# Nanobody edits against the ATP synthase epsilon chain

A phenylalanine was the only aromatic residue in this site on the ATP synthase epsilon chain from Lactobacillales. Around it, strands and loops presented a mixture of aliphatic, small polar and acidic side chains. The binder was a 112-residue nanobody (VHH).

Target sequence: MADNSNTLTVNIVTPDGLVYDHHATMVIVRSVDGDLGIMANHEPIVTPLQIGEVHVRRIDNPGHEDLIAVNGGFMEVSDNVASIVADSAERERDIDLSRAQAARDRAEKEIQAAQSQHDSDELQRAQIALQRAINRINVKNGR

Starting nanobody: EVQLVESGGGLVQAGGSLRLSCVASGITYDLGVMAWYRQPPGNERDWVATIVRRITKYADSVKGRFTVSRDNAKNTLYLQMNSLEPEDTATYYCWDIKRDIWGQGTLVTVSS

Predicted complex (target, then binder):
């Protein structure tokens, strides 16, 4: 019986609430040190996440991966629970591609403006906004 | 039946401190995924803070002034509020995100 001993719970939470909560065999995240795959019985870890894709292989839907755009945050793993606390996150099916493309275009203009004004704080903020928009576009288009 | 009960609200002068409690009634309760929200008079509920296991996140308006903590042995979630401002006046709610259960709220009034 390979029930909970091979089962990971994956939840993703933002300030707006619960984005994802499923039982899984594996979750793959983009940690600051590279891609990290978590399965049941992984030793405890807390790691910051880059802006990137989260891939989840659900127990109840083998052969399929759920894709979630996660735009910064942390992951904590212990006791067969992988919890992600993100600044924002959206499942692939919930992403509005037109809105994400508009956000990318807007961030690109803000980068140009910040560079012209030598505003390093605005430049950094605009670059992060661009990364988040591209992440959403990549999740929606490439998967 | 599980209920969340907030307490610790009251009237406090600007610059003061309060500690709110949110107690899950009856039994040992997993407070692993919880939040604090507040509703200023006549306005929508605003996010204050989220705690997910060992990770806490705060709204910018309260960061550095408010601290969330948890005592699982007492089934209690806390919100320590320091350096209170009149804009912090609101009814404060705790929220069990996974069960989608809200408490009844506790009123905090910050006078100038």
């Amino acid at each position: 019986m390979a029930d909970n001993s091979n089962t990971l719970t994956v939840n993703i939470v933002t300030p707006d609430g619960l984005v994802y909560d499923h039982h899984a065999t594996m979750v793959i995240v983009r940690s600051v040190d590279g891609d990290l795959g978590i399965m049941a019985n992984h030793e405890p870890i807390v790691t910051p996440l880059q802006i990137g894709e989260v891939h989840v292989r659900r127990i109840d839907n083998p052969g399929h991966e759920d894709l979630i755009a996660v735009n910064g945050g942390f992951m904590e793993v212990s006791d067969n629970v992988a919890s992600i606390v993100a600044d924002s996150a959206e499942r692939e099916r919930d992403i509005d591609l037109s809105r994400a493309q508009a956000a990318r275009d807007r961030a690109e203009k803000e980068i140009q403006a910040a560079q012209s004004q030598h505003d390093s704080d605005e430049l950094q903020r605009a670059q992060i906004a661009l990364q988040r928009a591209i992440n959403r576009i990549n999740v929606k288009n490439g998967r | 039946e599980v209920q969340l009960v907030e307490s610790g609200g009251g009237l406090v002068q600007a610059g003061g401190s309060l500690r709110l409690s949110c107690v899950a009634s009856g039994i040992t309760y997993d407070l692993g995924v919880m939040a604090w929200y507040r509703q200023p008079p006549g306005n929508e509920r605003d996010w204050v803070a989220t705690i997910v296991r060992r990770i806490t996140k705060y709204a910018d308006s309260v960061k550095g002034r408010f601290t969330v903590s948890r005592d699982n042995a007492k089934n209690t979630l806390y919100l320590q509020m320091n350096s209170l401002e009149p804009e912090d006046t609101a009814t404060y709610y705790c929220w069990d995100i996974k069960r989608d259960i809200w408490g009844q709220g506790t009123l905090v009034t910050v006078s100038s």

All structures and binding effects were computed, not measured. Numbering runs sequentially along each chain and follows no antibody scheme. Each candidate carried one edit to the parent, meaning the best design up to that point. The starting nanobody had no reliably predicted placement on the target.

## V52Y

V52Y, in CDR2, came out behind in the prediction. The nanobody lacked a dependable pose with either valine or the larger aromatic tyrosine, so contacts could not explain the difference.

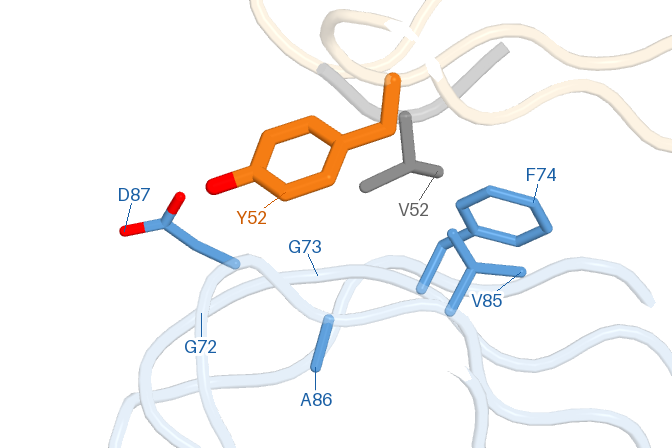
V52Y near target F74, V85 and D87, with the old binder laid onto the new pose; close-ups show the old side chain in gray, the new one in orange and target residues in blue. Only one of the repeated predictions is pictured each time, with dashes for its possible hydrogen bonds; some don't hold up in repeat predictions, and the text doesn't count them.

## V52I

The calculation disfavored V52I. Isoleucine added just a methylene to the branched side chain, and the binding mode remained unresolved.

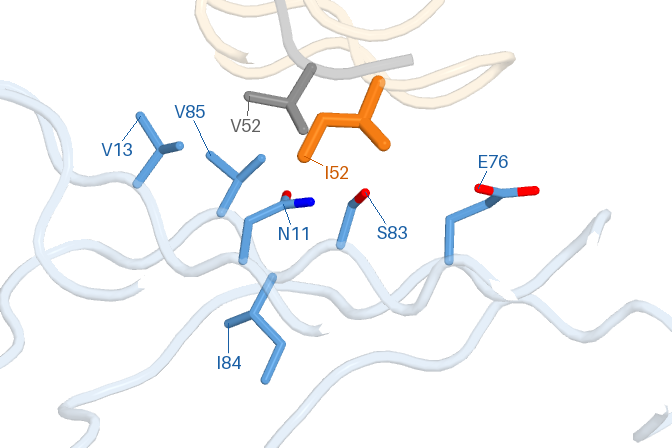
V52I with target V13, S83 and V85.

## V52Q

V52Q was predicted to be harmful. A polar amide also left the pose uncertain, giving no structural explanation, and valine stayed.

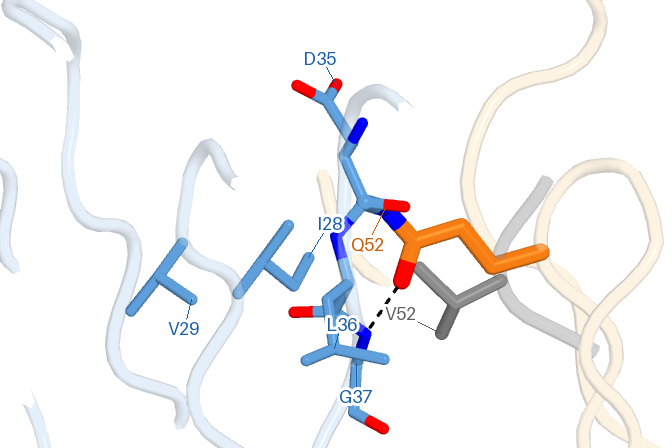
V52Q near target I28, V29 and L36, with the old binder laid onto the new pose.

## I97E

I97E, in CDR3, was computed to be unfavorable. It replaced a hydrophobic side chain with an acid, but neither complex was trustworthy enough to show why that mattered. The starting design remained the parent.

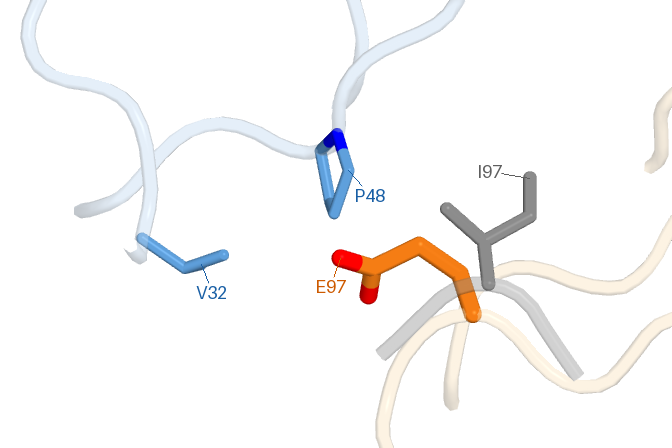
I97E near target V32 and P48.

## I55L

I55L, in CDR2, came out ahead in the prediction and became the parent. A credible pose emerged, with the leucine resting against target F74, M75, E76 and V85, a largely nonpolar patch. Leucine and isoleucine are the same size, so the gain probably reflected shape: leucine branches one carbon farther from the backbone.

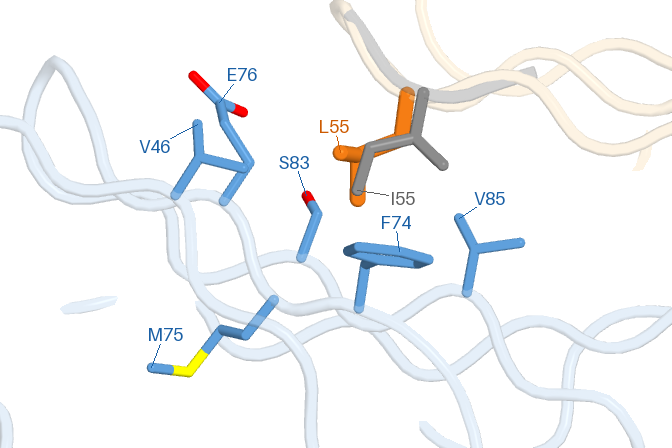
I55L with target F74, M75, E76 and V85.

## R54S

The calculation favored R54S, and this CDR2 edit was carried forward. The arginine had lain against target E76 and formed a salt bridge with it. Serine instead hydrogen-bonded to E76 through both its backbone and its side chain. A compact donor may have suited this spot better than a long, flexible cation, even at the price of a charge pair.

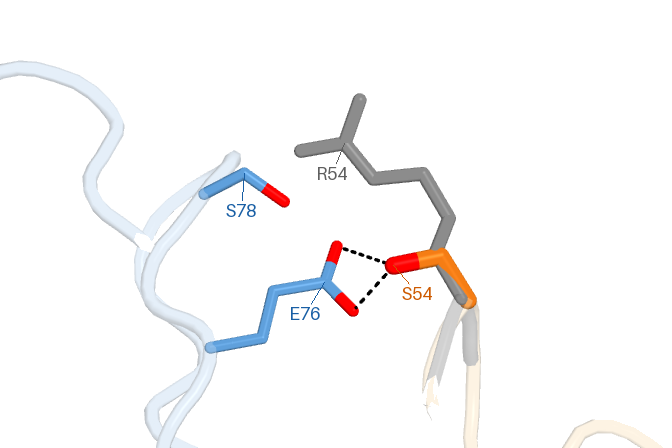
R54S with target E76 and S78.

## V33Y

V33Y, in CDR1, was predicted to be very helpful. Valine had only grazed target V13, whereas tyrosine reached N11, packed against it, and hydrogen-bonded to both N11 and S83. The ring plausibly spanned a gap and delivered its hydroxyl to these polar strand residues. The parent now carried V33Y+R54S+I55L.

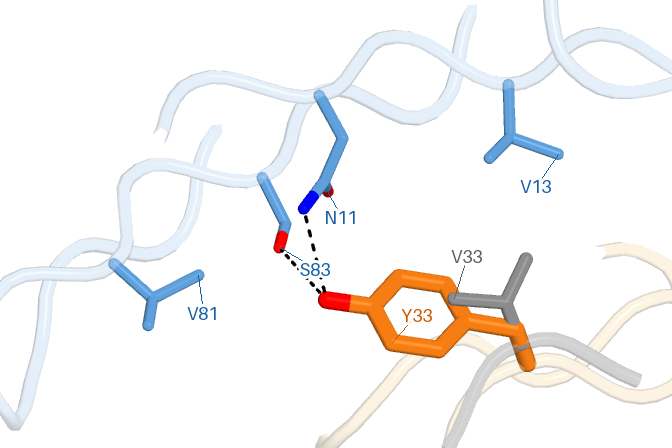
V33Y with target N11, V13 and S83.

## L55Y

L55Y came out far behind in the prediction. Leucine's fit against target F74, M75, E76 and V85 gave way to a complex with no reliable placement. The patch may have had too little room for a rigid ring with a polar tip. Together with the isoleucine result, this suggested a need for a particular shape.

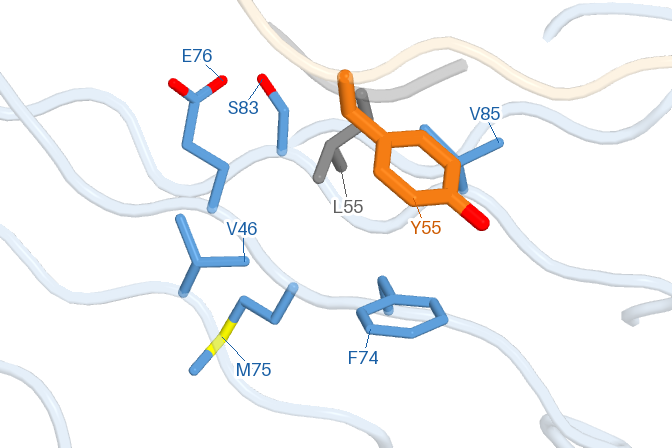
L55Y with target F74, M75, E76 and V85.

## Y33L

Y33L was computed to be unfavorable. Leucine only brushed target V13 and L18, giving up tyrosine's packing on N11 and its hydrogen bonds to N11 and S83. Binder R53 also lost its hydrogen bond to S83, hinting that the tyrosine helped organize nearby polar contacts.

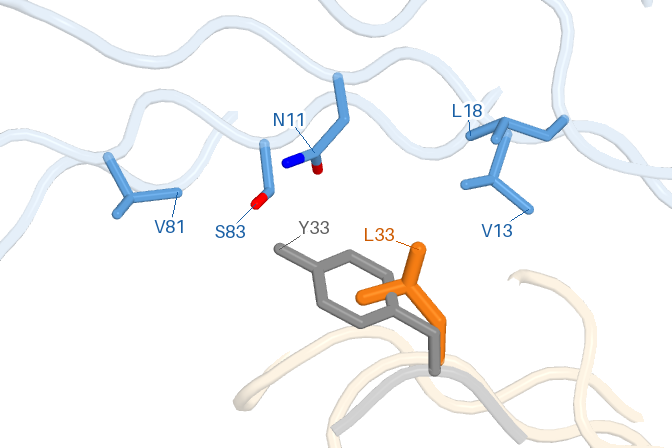
Y33L with target N11, V13, L18 and S83.

## R53N

The calculation strongly disfavored R53N, in CDR2. The arginine had packed against target E76 and V81 and formed a salt bridge with E76. It had also hydrogen-bonded to the backbone of S78 and V81 and to the side chains of S78 and S83.

Asparagine kept only the bond to S83, and a new contact between binder Y33 and target V13 did not compensate. The short, neutral amide apparently lacked the reach, charge and array of donors that this network required.

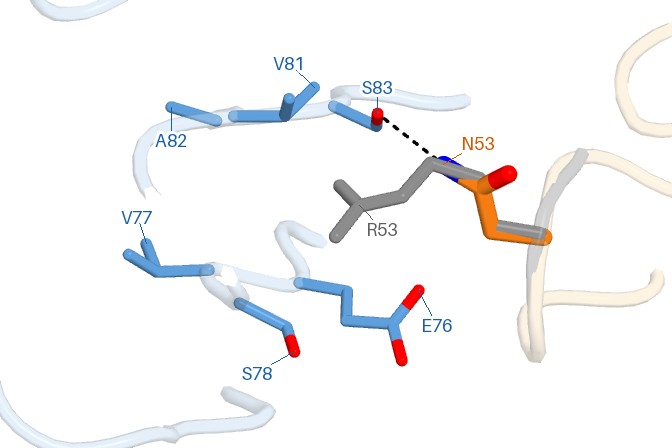
R53N with target E76, S78, V81 and S83.

## R53I

R53I was predicted to be very harmful, and the pose became uncertain. An isoleucine side chain can form neither the salt bridge nor the hydrogen bonds that arginine had made. Its nonpolar surface seemed no substitute, so R53 stayed.

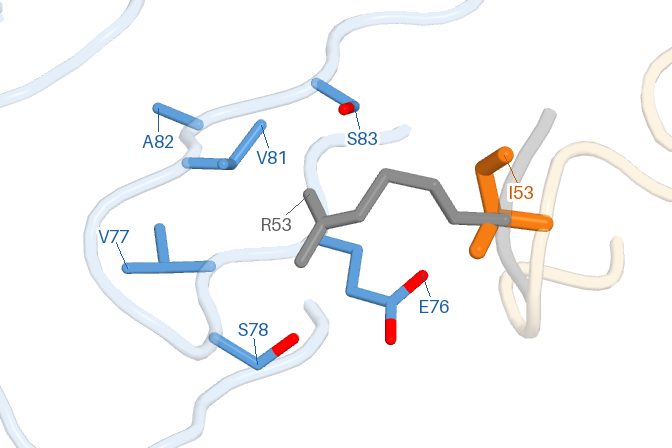
R53I with target E76, S78, V81 and S83.

## Y33S

With Y33S, the candidate fell far behind in the prediction. Serine made only marginal contact with target V13. Tyrosine's interactions with N11 and S83 disappeared, as did the bond from binder R53 to S83. A hydroxyl so close to the backbone presumably could not reach the same partners. Taken with valine and leucine, this suggested that both length and a polar tip mattered.

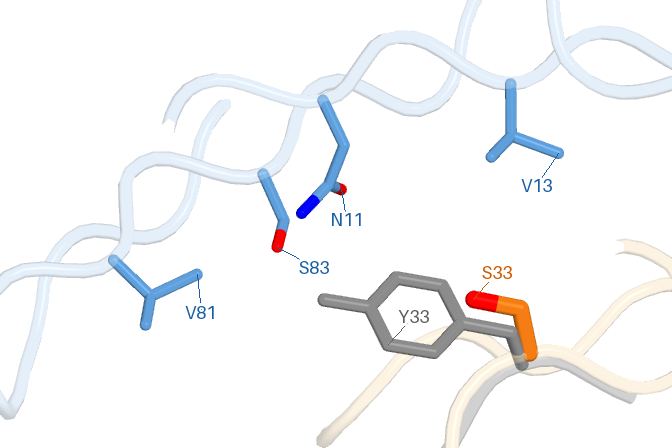
Y33S with target N11, V13 and S83.

## S54D

S54D was disfavored by the calculation. Aspartate kept the backbone hydrogen bond to target E76 and packed against it, but lost serine's side-chain bond and put a negative charge beside the glutamate. Repulsion probably contributed. Charge alone could not explain this position, however, since neutral serine had also come out ahead of arginine.

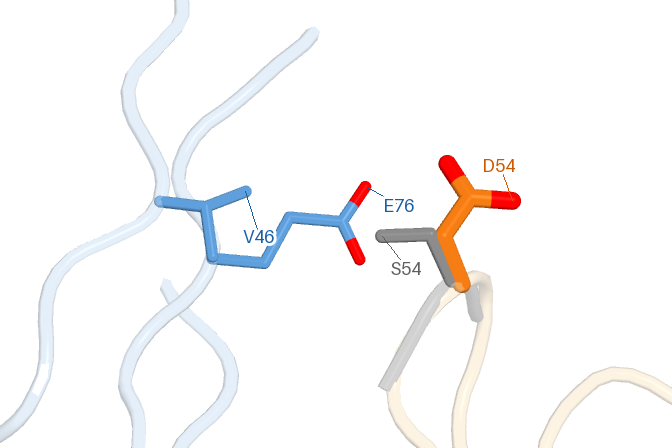
S54D with target V46 and E76.

## I97W

I97W was computed to be highly unfavorable. In the parent, isoleucine lay against target V13, G17 and L18. Tryptophan retained V13 and L18 but lost G17. The effects spread: binder Y33 lost its hydrogen bond and packing with N11, and binder V52 lost its packing with V13. The bulky indole probably pushed neighboring parts of the interface out of position.

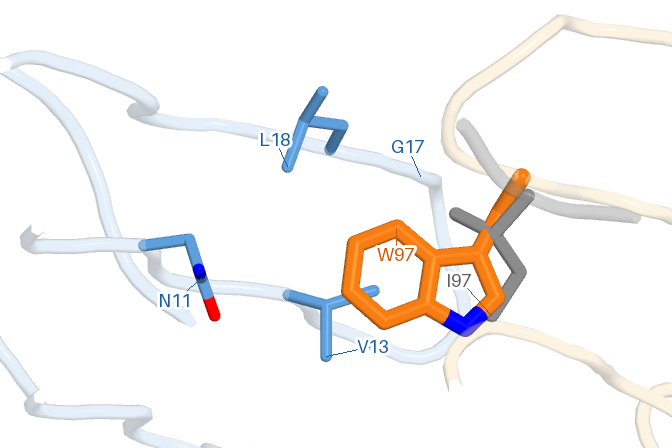
I97W with target N11, V13, G17 and L18.

## V52A

V52A came out behind in the prediction. Valine had sat against target V13 and V85, while alanine only skimmed these and E76. Binder Y33 gained packing with S83, but that did not offset the apparent loss of hydrophobic contact. The larger replacements had been tried before there was a reliable pose, so they said less about the available room.

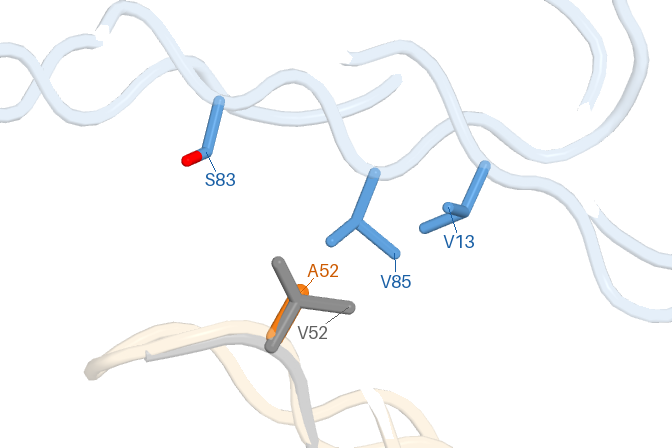
V52A with target V13, S83 and V85.

## L55P

The calculation weighed heavily against L55P. The nanobody adopted a different pose, in which proline left the F74, M75, E76 and V85 patch and made only a glancing contact with target Q112. Proline lacks leucine's reach and restricts the backbone, so it may have both removed packing and reshaped CDR2. Leucine was retained.

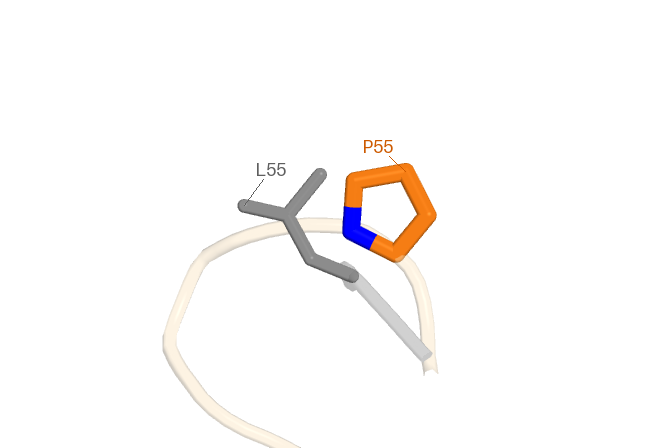
L55P, with the old binder laid onto the new pose and no target residue close enough to be drawn.

## The resulting design

The best design was V33Y+R54S+I55L. It came out far ahead of the start in the prediction, and its interface was modelled with confidence.

Final nanobody: EVQLVESGGGLVQAGGSLRLSCVASGITYDLGYMAWYRQPPGNERDWVATIVRSLTKYADSVKGRFTVSRDNAKNTLYLQMNSLEPEDTATYYCWDIKRDIWGQGTLVTVSS

Several positions that were never edited also met the target. In the framework, binder Y37 hydrogen-bonded to the backbone of target P15, and W47 packed against that proline. Binder W95 lay over target D16 and G17. Binder K57 rested against target V85 and D87 and formed a salt bridge with D87, while binder K98 formed one with target D21.

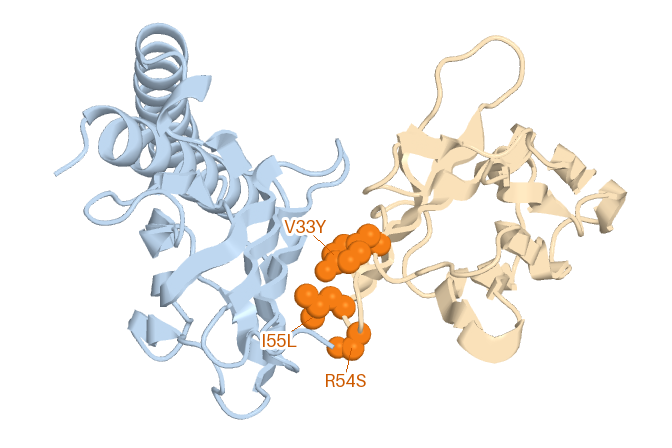
The whole final complex, with the target in pale blue, the binder in pale orange and side chains that differ from the start as orange spheres.

## What the predictions favored

The predictions favored a polar network beside closely fitted hydrophobic contacts. Binder position 53 called for arginine, a long cationic donor reaching target E76, S78, V81 and S83. Position 33 called for tyrosine, long enough to hydrogen-bond to target N11 and S83. At 54, a small neutral donor facing target E76 did best.

The nonpolar contacts favored medium-sized aliphatic side chains: leucine at binder 55 against target F74, M75 and V85, valine at 52 against V13 and V85, and isoleucine at 97 against V13, G17 and L18. The framework aromatics, W95 and the lysines completed the modelled interface, though their importance went untested.

The calculation argued against large rings at 55 or 97, proline at 55, an acid at 54, and shortening the side chains at 33, 52 or 53.